# Reshaping a minibinder against a Bacillus metallo-endopeptidase

The target is an ImmA/IrrE family metallo-endopeptidase from the Bacillus cereus group, or possibly one domain of it. Its binding site is mostly helical, with hydrophobic patches set among lysines and arginines.

Target sequence: MGVKIRDYVMSEKSKQCISLLEDTLERLMDFPQLKQYVGDLLSIEIVENDETDTVAGRYTPARSVIKLYINQLENDATFVYVFLHEFAHHVVHMRVGLDPKYDSVKQNRAFVKEELRAESLARVLAKKLFSDVKDMAEYLKATKSNWKVLRSLWKGDTIPSYNYTYEWKVTFSSDQCRQLALAA

Starting binder, 69 residues: REEIVKELKELAKQGNLEEVAEILFDYAKDEDEFIEIVFEVFEDDDDLEEFNEVIFQGWLKGKDFGFKN

Predicted structure:
């Protein structure tokens, strides 16, 4: 396996997460459409952040690096899904090139275009390849509220003005989603 | 535009979601129009979820859904 997994936590939890991640990567590599994208990743970093931070995963397109903040990832379904979401961003970026800027009002639609693709791909992968992960089906049902956030952003609405925060806070956020919410 | 949305809603009610995807992919001039029509046709999030599954299952099989424009 060519992608590097870097453990910056060095705990029993991080070792369990890495074992799960290695299984996840092996399943992805069995699909010809996905194998090259696994190989294109520079590294996957197992990290922690401040407990007041809600970011659970991050994909850095310029470096092809995925970060997984395991202190924000409470169970196997959440861990696998957040990885699949960031991996889906990687796939989208490798297909359509480098992302646009996220620092203007018109960035809502750019964000929705990318997030809709990434979220849709991640959910398909979770259902098709990872339905045997404990509580994955329940997790996927609980996170359907993400579509309401995307619809609101598409219309030009601000995220803090809607009552979707309970489900959004429970599930996770990407760095891109968090930046748009902070900028609104 | 209203007539295409009505036709797509009817196909979706029939469960012909792959046909919805094929028609919409050919009809929409860009990704903005694609997304506007998708959100208009699939007002229920359960229906949107199902349609998104059709799109990306097709992509995994080699169809041009979701990334062309």
């Amino acid at each position: 396996m060519g992608v590097k997994i870097r453990d910056y936590v060095m705990s029993e939890k991080s070792k369990q997460c890495i074992s799960l991640l290695e299984d996840t990567l092996e399943r992805l590599m069995d699909f010809p459409q996905l194998k090259q994208y696994v190989g294109d990743l520079l590294s996957i970093e197992i990290v922690e952040n401040d407990e007041t931070d809600t970011v659970a995963g991050r994909y850095t397109p310029a470096r092809s690096v995925i970060k997984l903040y395991i202190n924000q990832l409470e169970n196997d379904a959440t861990f696998v899904y957040v990885f699949l979401h960031e991996f889906a961003h990687h796939v989208v970026h490798m297909r359509v090139g480098l992302d646009p800027k996220y620092d203007s009002v018109k960035q809502n639609r750019a964000f929705v275009k990318e997030e809709l693709r990434a979220e849709s791909l991640a959910r398909v992968l979770a259902k098709k390849l990872f339905s045997d992960v404990k509580d994955m089906a329940e997790y996927l049902k609980a996170t359907k509220s993400n579509w309401k956030v995307l619809r609101s952003l598409w219309k030009g609405d601000t995220i803090p003005s809607y009552n979707y925060t309970y489900e959004w806070k429970v599930t996770f956020s990407s760095d891109q989603c968090r930046q748009l919410a902070l900028a609104a | 535009r209203e007539e295409i949305v009505k036709e797509l809603k009817e196909l979706a009610k029939q469960g012909n979601l792959e046909e919805v995807a094929e028609i919409l992919f050919d009809y929409a001039k860009d990704e903005d129009e694609f997304i506007e029509i998708v959100f208009e046709v699939f007002e229920d999030d359960d229906d949107l979820e199902e349609f998104n599954e059709v799109i990306f299952q097709g992509w995994l099989k080699g169809k041009d859904f979701g990334f062309k424009n």

The binder meets the site with its third and fourth helices and nearby loops. Structures and outcomes alike come from computation, not experiment. Each trial modifies the best design so far, called the reference, and its mutations carry forward only if the predicted binding improves.

## Trial 1: positions 45 and 66

With methionine in place of Asp45 and proline in place of Gly66, predicted binding trails that of the reference.

The binder's Asp45, in helix 4, rests on the target's Trp147 and forms a salt bridge with Arg151. In a loop, the backbone of binder Gly66 hydrogen-bonds to target Arg117. Neither replacement keeps a stable contact, so either loss could be responsible.

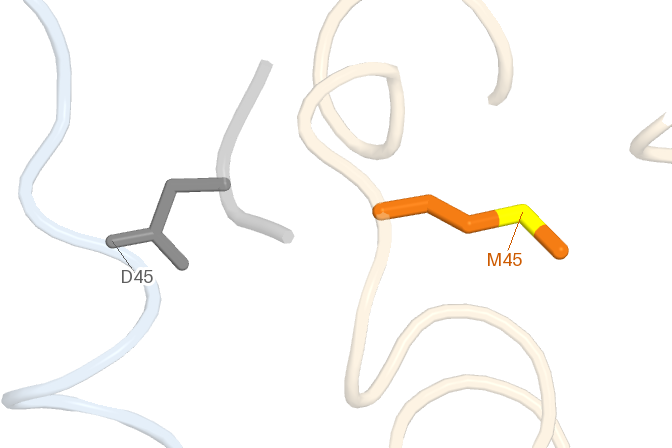
Methionine in place of Asp45, with the old binder overlaid on the new pose; close-ups show old side chains gray, new ones orange and target residues blue, though none is near enough here. Throughout, dashed lines are the polar contacts of just the one model drawn; some don't hold up in repeat predictions, and the text doesn't count them.

## Trial 2: positions 49 and 58

Aspartate in place of Glu49, with alanine in place of Gly58, seems to hurt predicted binding.

From helix 4, the binder's Glu49 forms salt bridges with target Arg123 and Lys127 and hydrogen-bonds to Trp147. The shorter aspartate keeps the bonds to Arg123 and Trp147 but loses Lys127. Binder position 58 makes no lasting contact either way, though an indirect effect remains possible.

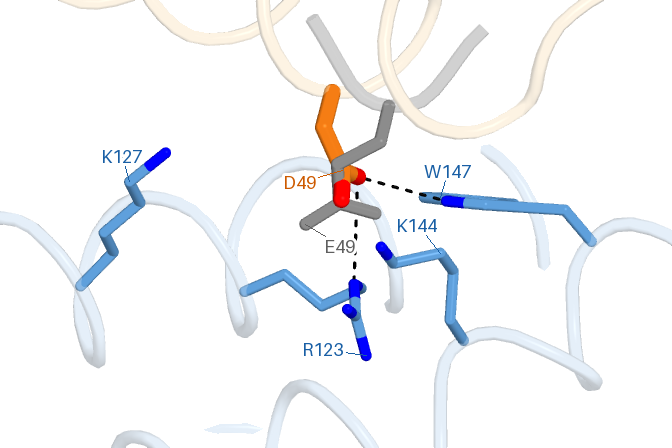
Aspartate in place of Glu49, beside target Arg123, Lys127, Lys144 and Trp147.

## Trial 3: positions 43 and 48

When introduced into this binder, glutamine in place of Glu43 and asparagine in place of Leu48 severely impair predicted binding.

Binder Asn48 still meets target Trp147, as leucine does, and adds a hydrogen bond to the Lys144 backbone. However, the pose shifts, and the backbones of binder residues 39, 42 and 43 all lose their hydrogen bonds to target Arg151. Disrupting that anchor probably outweighs the gain.

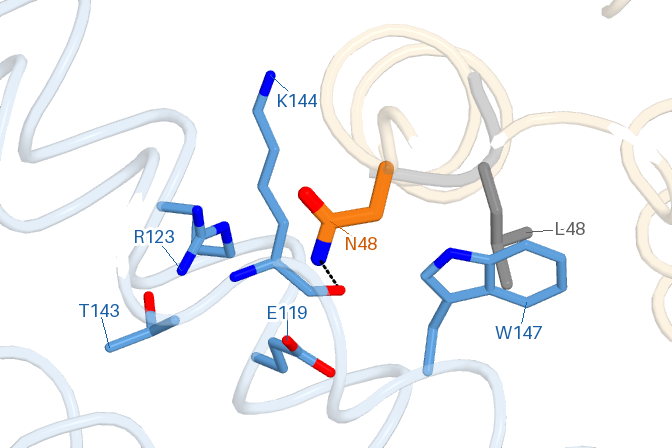
Asparagine in place of Leu48 near target Lys144 and Trp147, with the old binder overlaid on the new pose.

## Trial 4: positions 49 and 67

Against the reference, lysine in place of Glu49 plus tyrosine in place of Phe67 comes out far worse in the model.

Binder Lys49 gives up the salt bridges and puts a positive charge beside target Arg123, a likely source of repulsion. In the binder's loop, Tyr67 keeps phenylalanine's contacts with target Arg95 and Arg117 while trading Val92 for Val96.

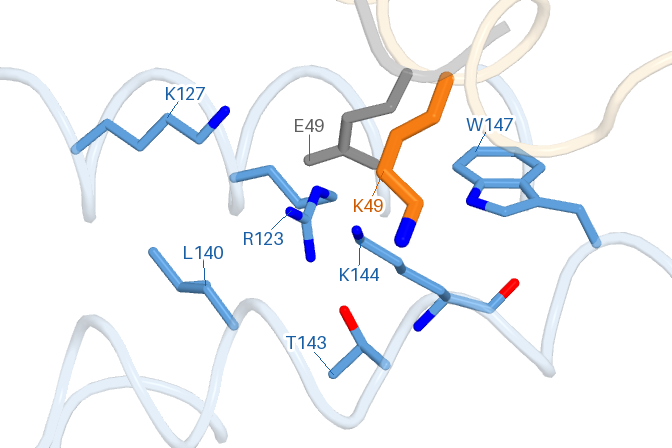
Lysine in place of Glu49, with target Arg123, Lys127, Lys144 and Trp147.

## Trial 5: positions 31 and 46

With aspartate in place of Glu31 and tyrosine in place of Asp46, computed binding falls short of the reference.

In binder helix 3, Asp31 preserves the salt bridge to target Arg117 but loses glutamate's packing against Lys113 and Arg117. Binder Tyr46 lies against target Lys144 but cannot pair with its charge as aspartate does. Both losses may contribute.

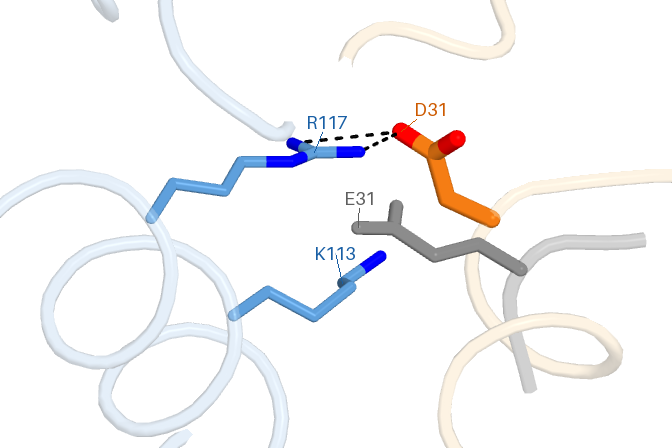
Aspartate in place of Glu31, beside target Lys113 and Arg117.

## Trial 6: positions 52 and 66

Lysine in place of both Asn52 and Gly66 looks harmful to predicted binding.

Binder Lys52 still touches target Ser120 but loses asparagine's hydrogen bond to it, and Lys66 loses the backbone bond to target Arg117. Extra positive charge may also sit poorly here, although no direct charge clash appears.

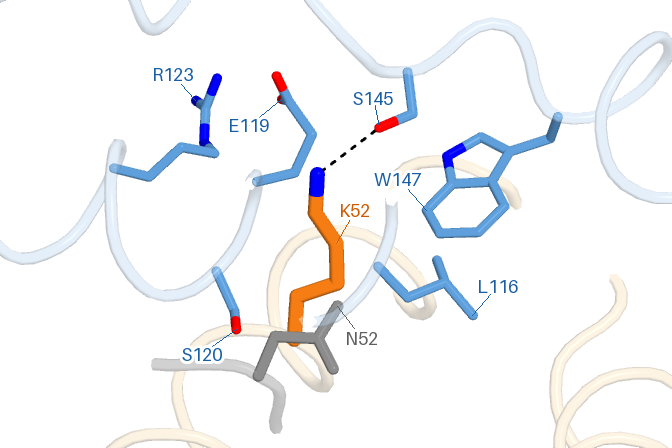
Lysine in place of Asn52, near target Leu116, Ser120, Arg123 and Trp147.

## Trial 7: positions 49 and 59

Introducing tyrosine in place of Glu49 and methionine in place of Trp59 sharply impairs predicted binding.

The model cannot place this variant reliably, so its contacts are unknown. In the reference, binder Trp59 nestles among target Leu34, Tyr37, Val91 and Leu121. Removing that large ring along with Glu49's charge plausibly loosens helix 4 toward both ends.

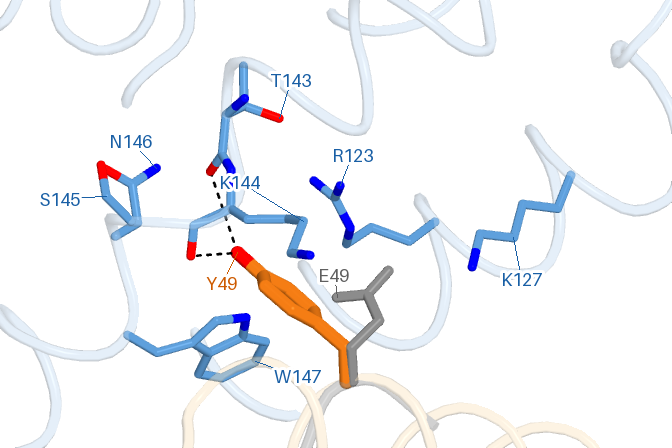
Tyrosine in place of Glu49, with target Arg123, Lys127, Lys144 and Trp147.

## Trial 8: positions 48 and 53

Tyrosine in place of Leu48 and methionine in place of Glu53 give a far worse prediction than the reference.

The bulkier binder Tyr48 keeps target Trp147 and reaches Leu116, while Met53 retains glutamate's packing on target Val124 and Lys127 without its salt bridge. Nearby, binder Asp45 loses its bridge to target Arg151, and binder Glu49 its hydrogen bond to Trp147. The added bulk may unsettle this polar network.

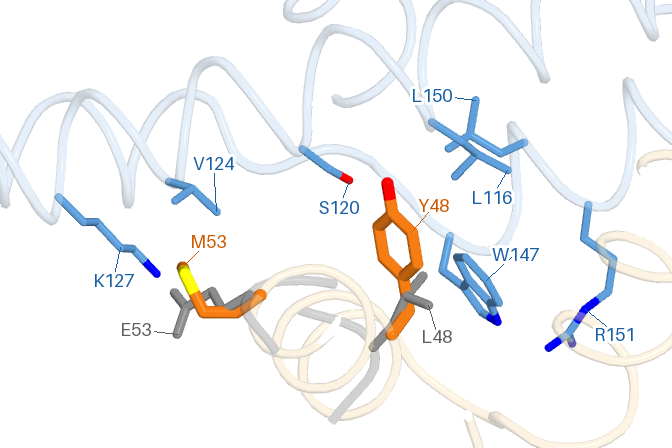
Tyrosine in place of Leu48 and methionine in place of Glu53, with target Leu116, Val124, Lys127 and Trp147.

## Trial 9: positions 31 and 59

With methionine in place of Glu31 and glutamate in place of Trp59, expected binding lags behind the reference.

Binder Met31 still lies along target Lys113 and Arg117 but forms no salt bridge. Binder Glu59 gains one with target Arg95, yet abandons tryptophan's hydrophobic patch. An ion pair seems a poor exchange for that packing, though position 31 may share the cost.

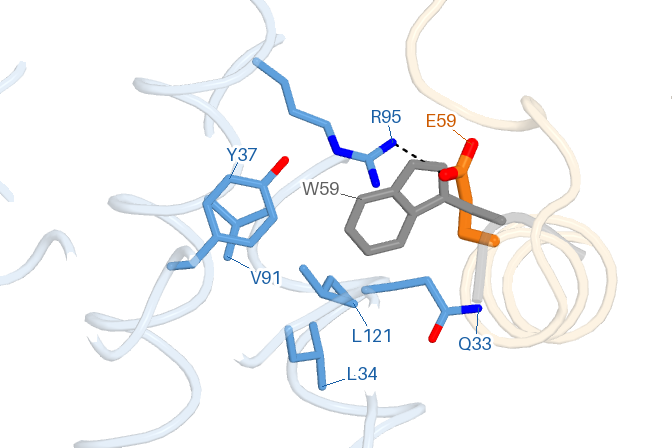
Glutamate in place of Trp59, with target Leu34, Tyr37, Val91, Arg95 and Leu121.

## Trial 10: positions 46 and 60

Tyrosine in place of Asp46, paired with tryptophan in place of Leu60, appears to weaken modelled binding.

The pose shifts, and binder Tyr46 has no steady contact to replace the bridge with target Lys144. Binder Trp60 leaves leucine's partners, target Leu34 and Leu125, for Gln33 and Arg95, perhaps because the ring is too large for the original spot.

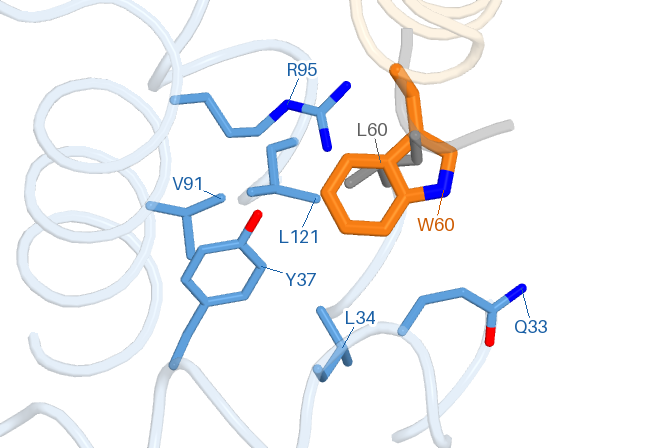
Tryptophan in place of Leu60 near target Gln33, Leu34 and Arg95, with the old binder overlaid on the new pose.

## Trial 11: positions 56 and 57

When introduced into this binder, valine in place of Phe56 and asparagine in place of Gln57 improve predicted binding.

Binder Val56 gives up phenylalanine's contact with target Arg117 but still covers Ser120, Leu121 and Val124. Asn57, like the glutamine, only grazes the target, and binder Leu60 moves from target Leu125 to Lys128. A smaller hydrophobic side chain may seat the helix better, though the contacts offer no clear explanation. Both mutations join the reference.

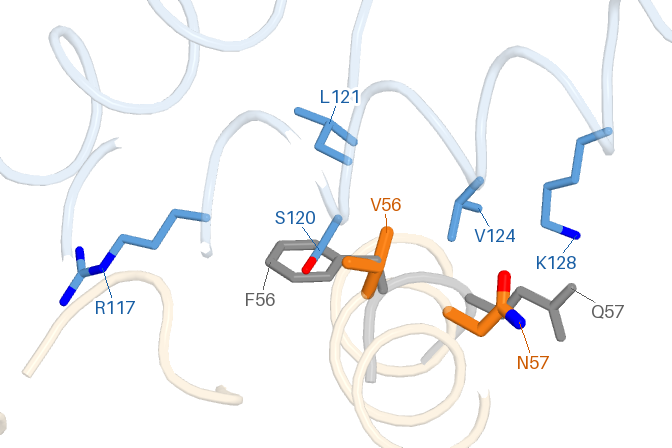
Valine in place of Phe56 and asparagine in place of Gln57, with target Ser120, Leu121, Val124 and Lys128.

## Trial 12: positions 49 and 66

Against the reference, aspartate in place of Glu49 plus leucine in place of Gly66 comes out better in the model.

Binder Asp49 keeps its bonds to target Arg123 and Trp147, loses Lys127 and touches Lys144. Binder Leu66 lies against target Arg117, which glycine now only brushes. Since Asp49 also appears in the less favorable trial 2, leucine is the tempting explanation, but the background differs too. Both mutations carry forward.

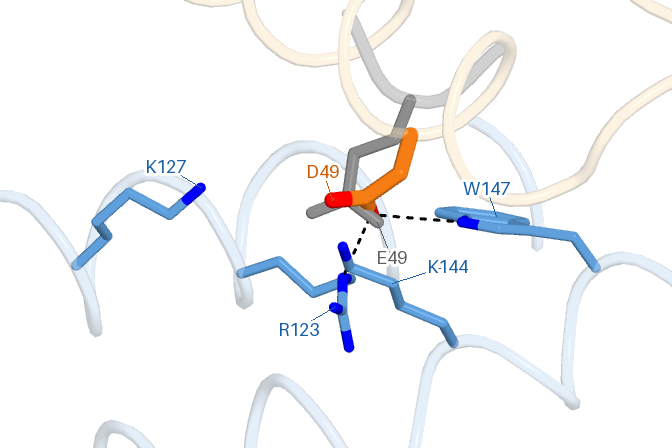
Aspartate in place of Glu49, alongside target Arg123, Lys127, Lys144 and Trp147.

## Trial 13: positions 31 and 53

With arginine in place of Glu31 and alanine in place of Glu53, predicted binding surpasses that of the reference.

The binder loses its salt bridges to target Arg117 and Lys127 at these positions, and Arg31 even brings like charge near Arg117. However, Arg31 keeps glutamate's packing and hydrogen-bonds to the target's Lys113 backbone, while binder Asp45 gains a bond to the Lys148 backbone. These may compensate, as Ala53 makes little contact. Both mutations are kept.

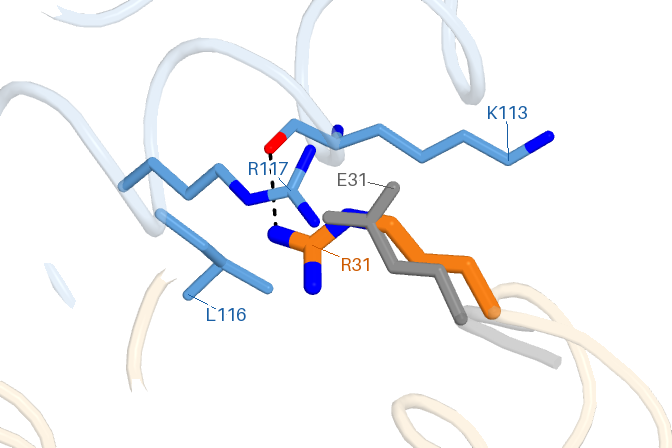
Arginine in place of Glu31, beside target Lys113, Leu116 and Arg117.

## Trial 14: positions 31 and 49

Methionine in place of Arg31, with glutamate in place of Asp49, seems to hurt predicted binding.

In this reference, binder Asp49 reaches both target Arg123 and Lys127, and glutamate does likewise. Binder Met31 preserves the packing but loses the bond to the target's Lys113 backbone, and binder Asp45 loses its bond to Lys148. The drop may reflect those missing hydrogen bonds.

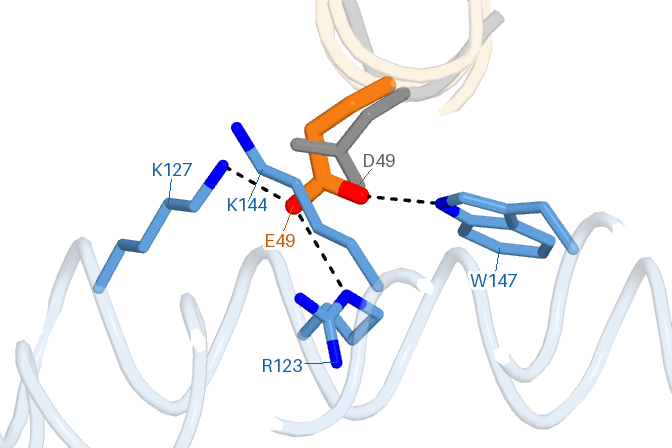
Glutamate in place of Asp49, with target Arg123, Lys127, Lys144 and Trp147.

## Trial 15: positions 56 and 60

Introducing asparagine in place of both Val56 and Leu60 greatly impairs predicted binding.

Binder Asn56 hydrogen-bonds to target Ser120 and stays on Val124, but loses Leu121. Binder Asn60 just skims target Gln33, whereas leucine packs against Phe31, Gln33 and Lys128. Polar amides apparently cannot replace this hydrophobic cover.

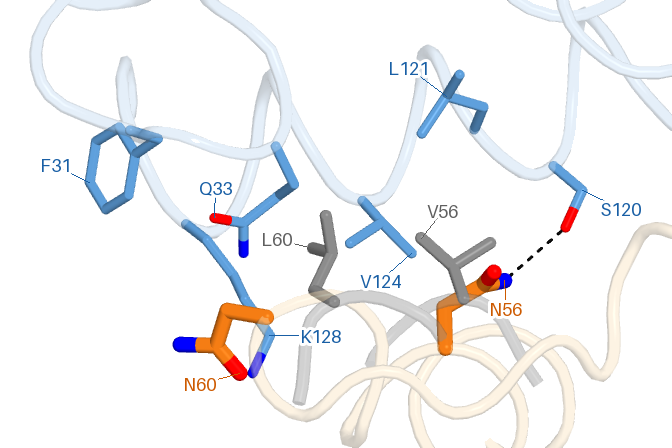
Asparagine in place of Val56 and Leu60, with target Phe31, Gln33, Ser120, Leu121, Val124 and Lys128.

## What this target wants

The best design comes from trial 13, with a confidently modelled interface and far better predicted binding than the start. It carries Arg31, Asp49, Ala53, Val56, Asn57 and Leu66, all introduced in pairs, so their individual contributions remain uncertain.

Final binder: REEIVKELKELAKQGNLEEVAEILFDYAKDRDEFIEIVFEVFEDDDDLDEFNAVIVNGWLKGKDFLFKN

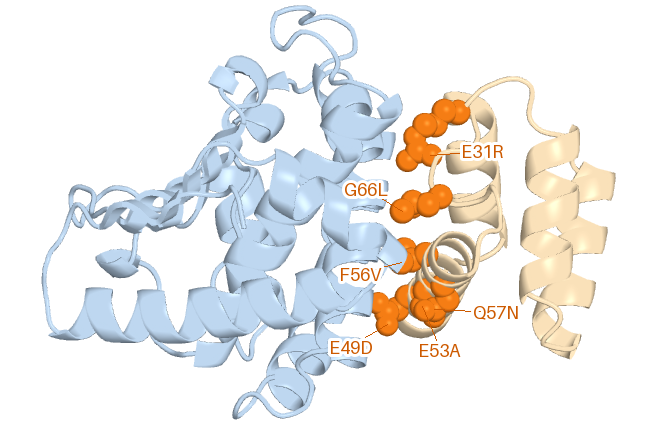
The final complex, with the target pale blue, the binder pale orange and side chains that differ from the start as orange spheres.

The predictions favor acids at binder positions 45, 46 and 49, facing target Arg151, Lys144, and Arg123 with Lys127, respectively. They also favor keeping the backbone hydrogen bonds from the binder's loop at 42 and 43 to target Arg151. Acid is not needed everywhere: a long, hydrogen-bonding arginine fits at binder position 31, and alanine suffices at 53.

Hydrophobic packing supplies much of the rest. The favored binder residues are Leu48 on target Trp147, compact Val56 on Leu121 and Val124, Trp59 on Leu34, Leu60 on Phe31, and Leu66 and Phe67 around Arg117. Binder Ile35 and Phe39 cover target Leu116 and Trp154, while binder Asp32 and Glu36 pair with target Lys113 and Arg109, though these positions go untested.

The predictions argue against removing the acids at binder positions 45, 46 and 49, especially for a positive charge at 49. They also disfavor bulky rings at 48 or 60, replacing Trp59, and polar side chains at 48, 56 or 60.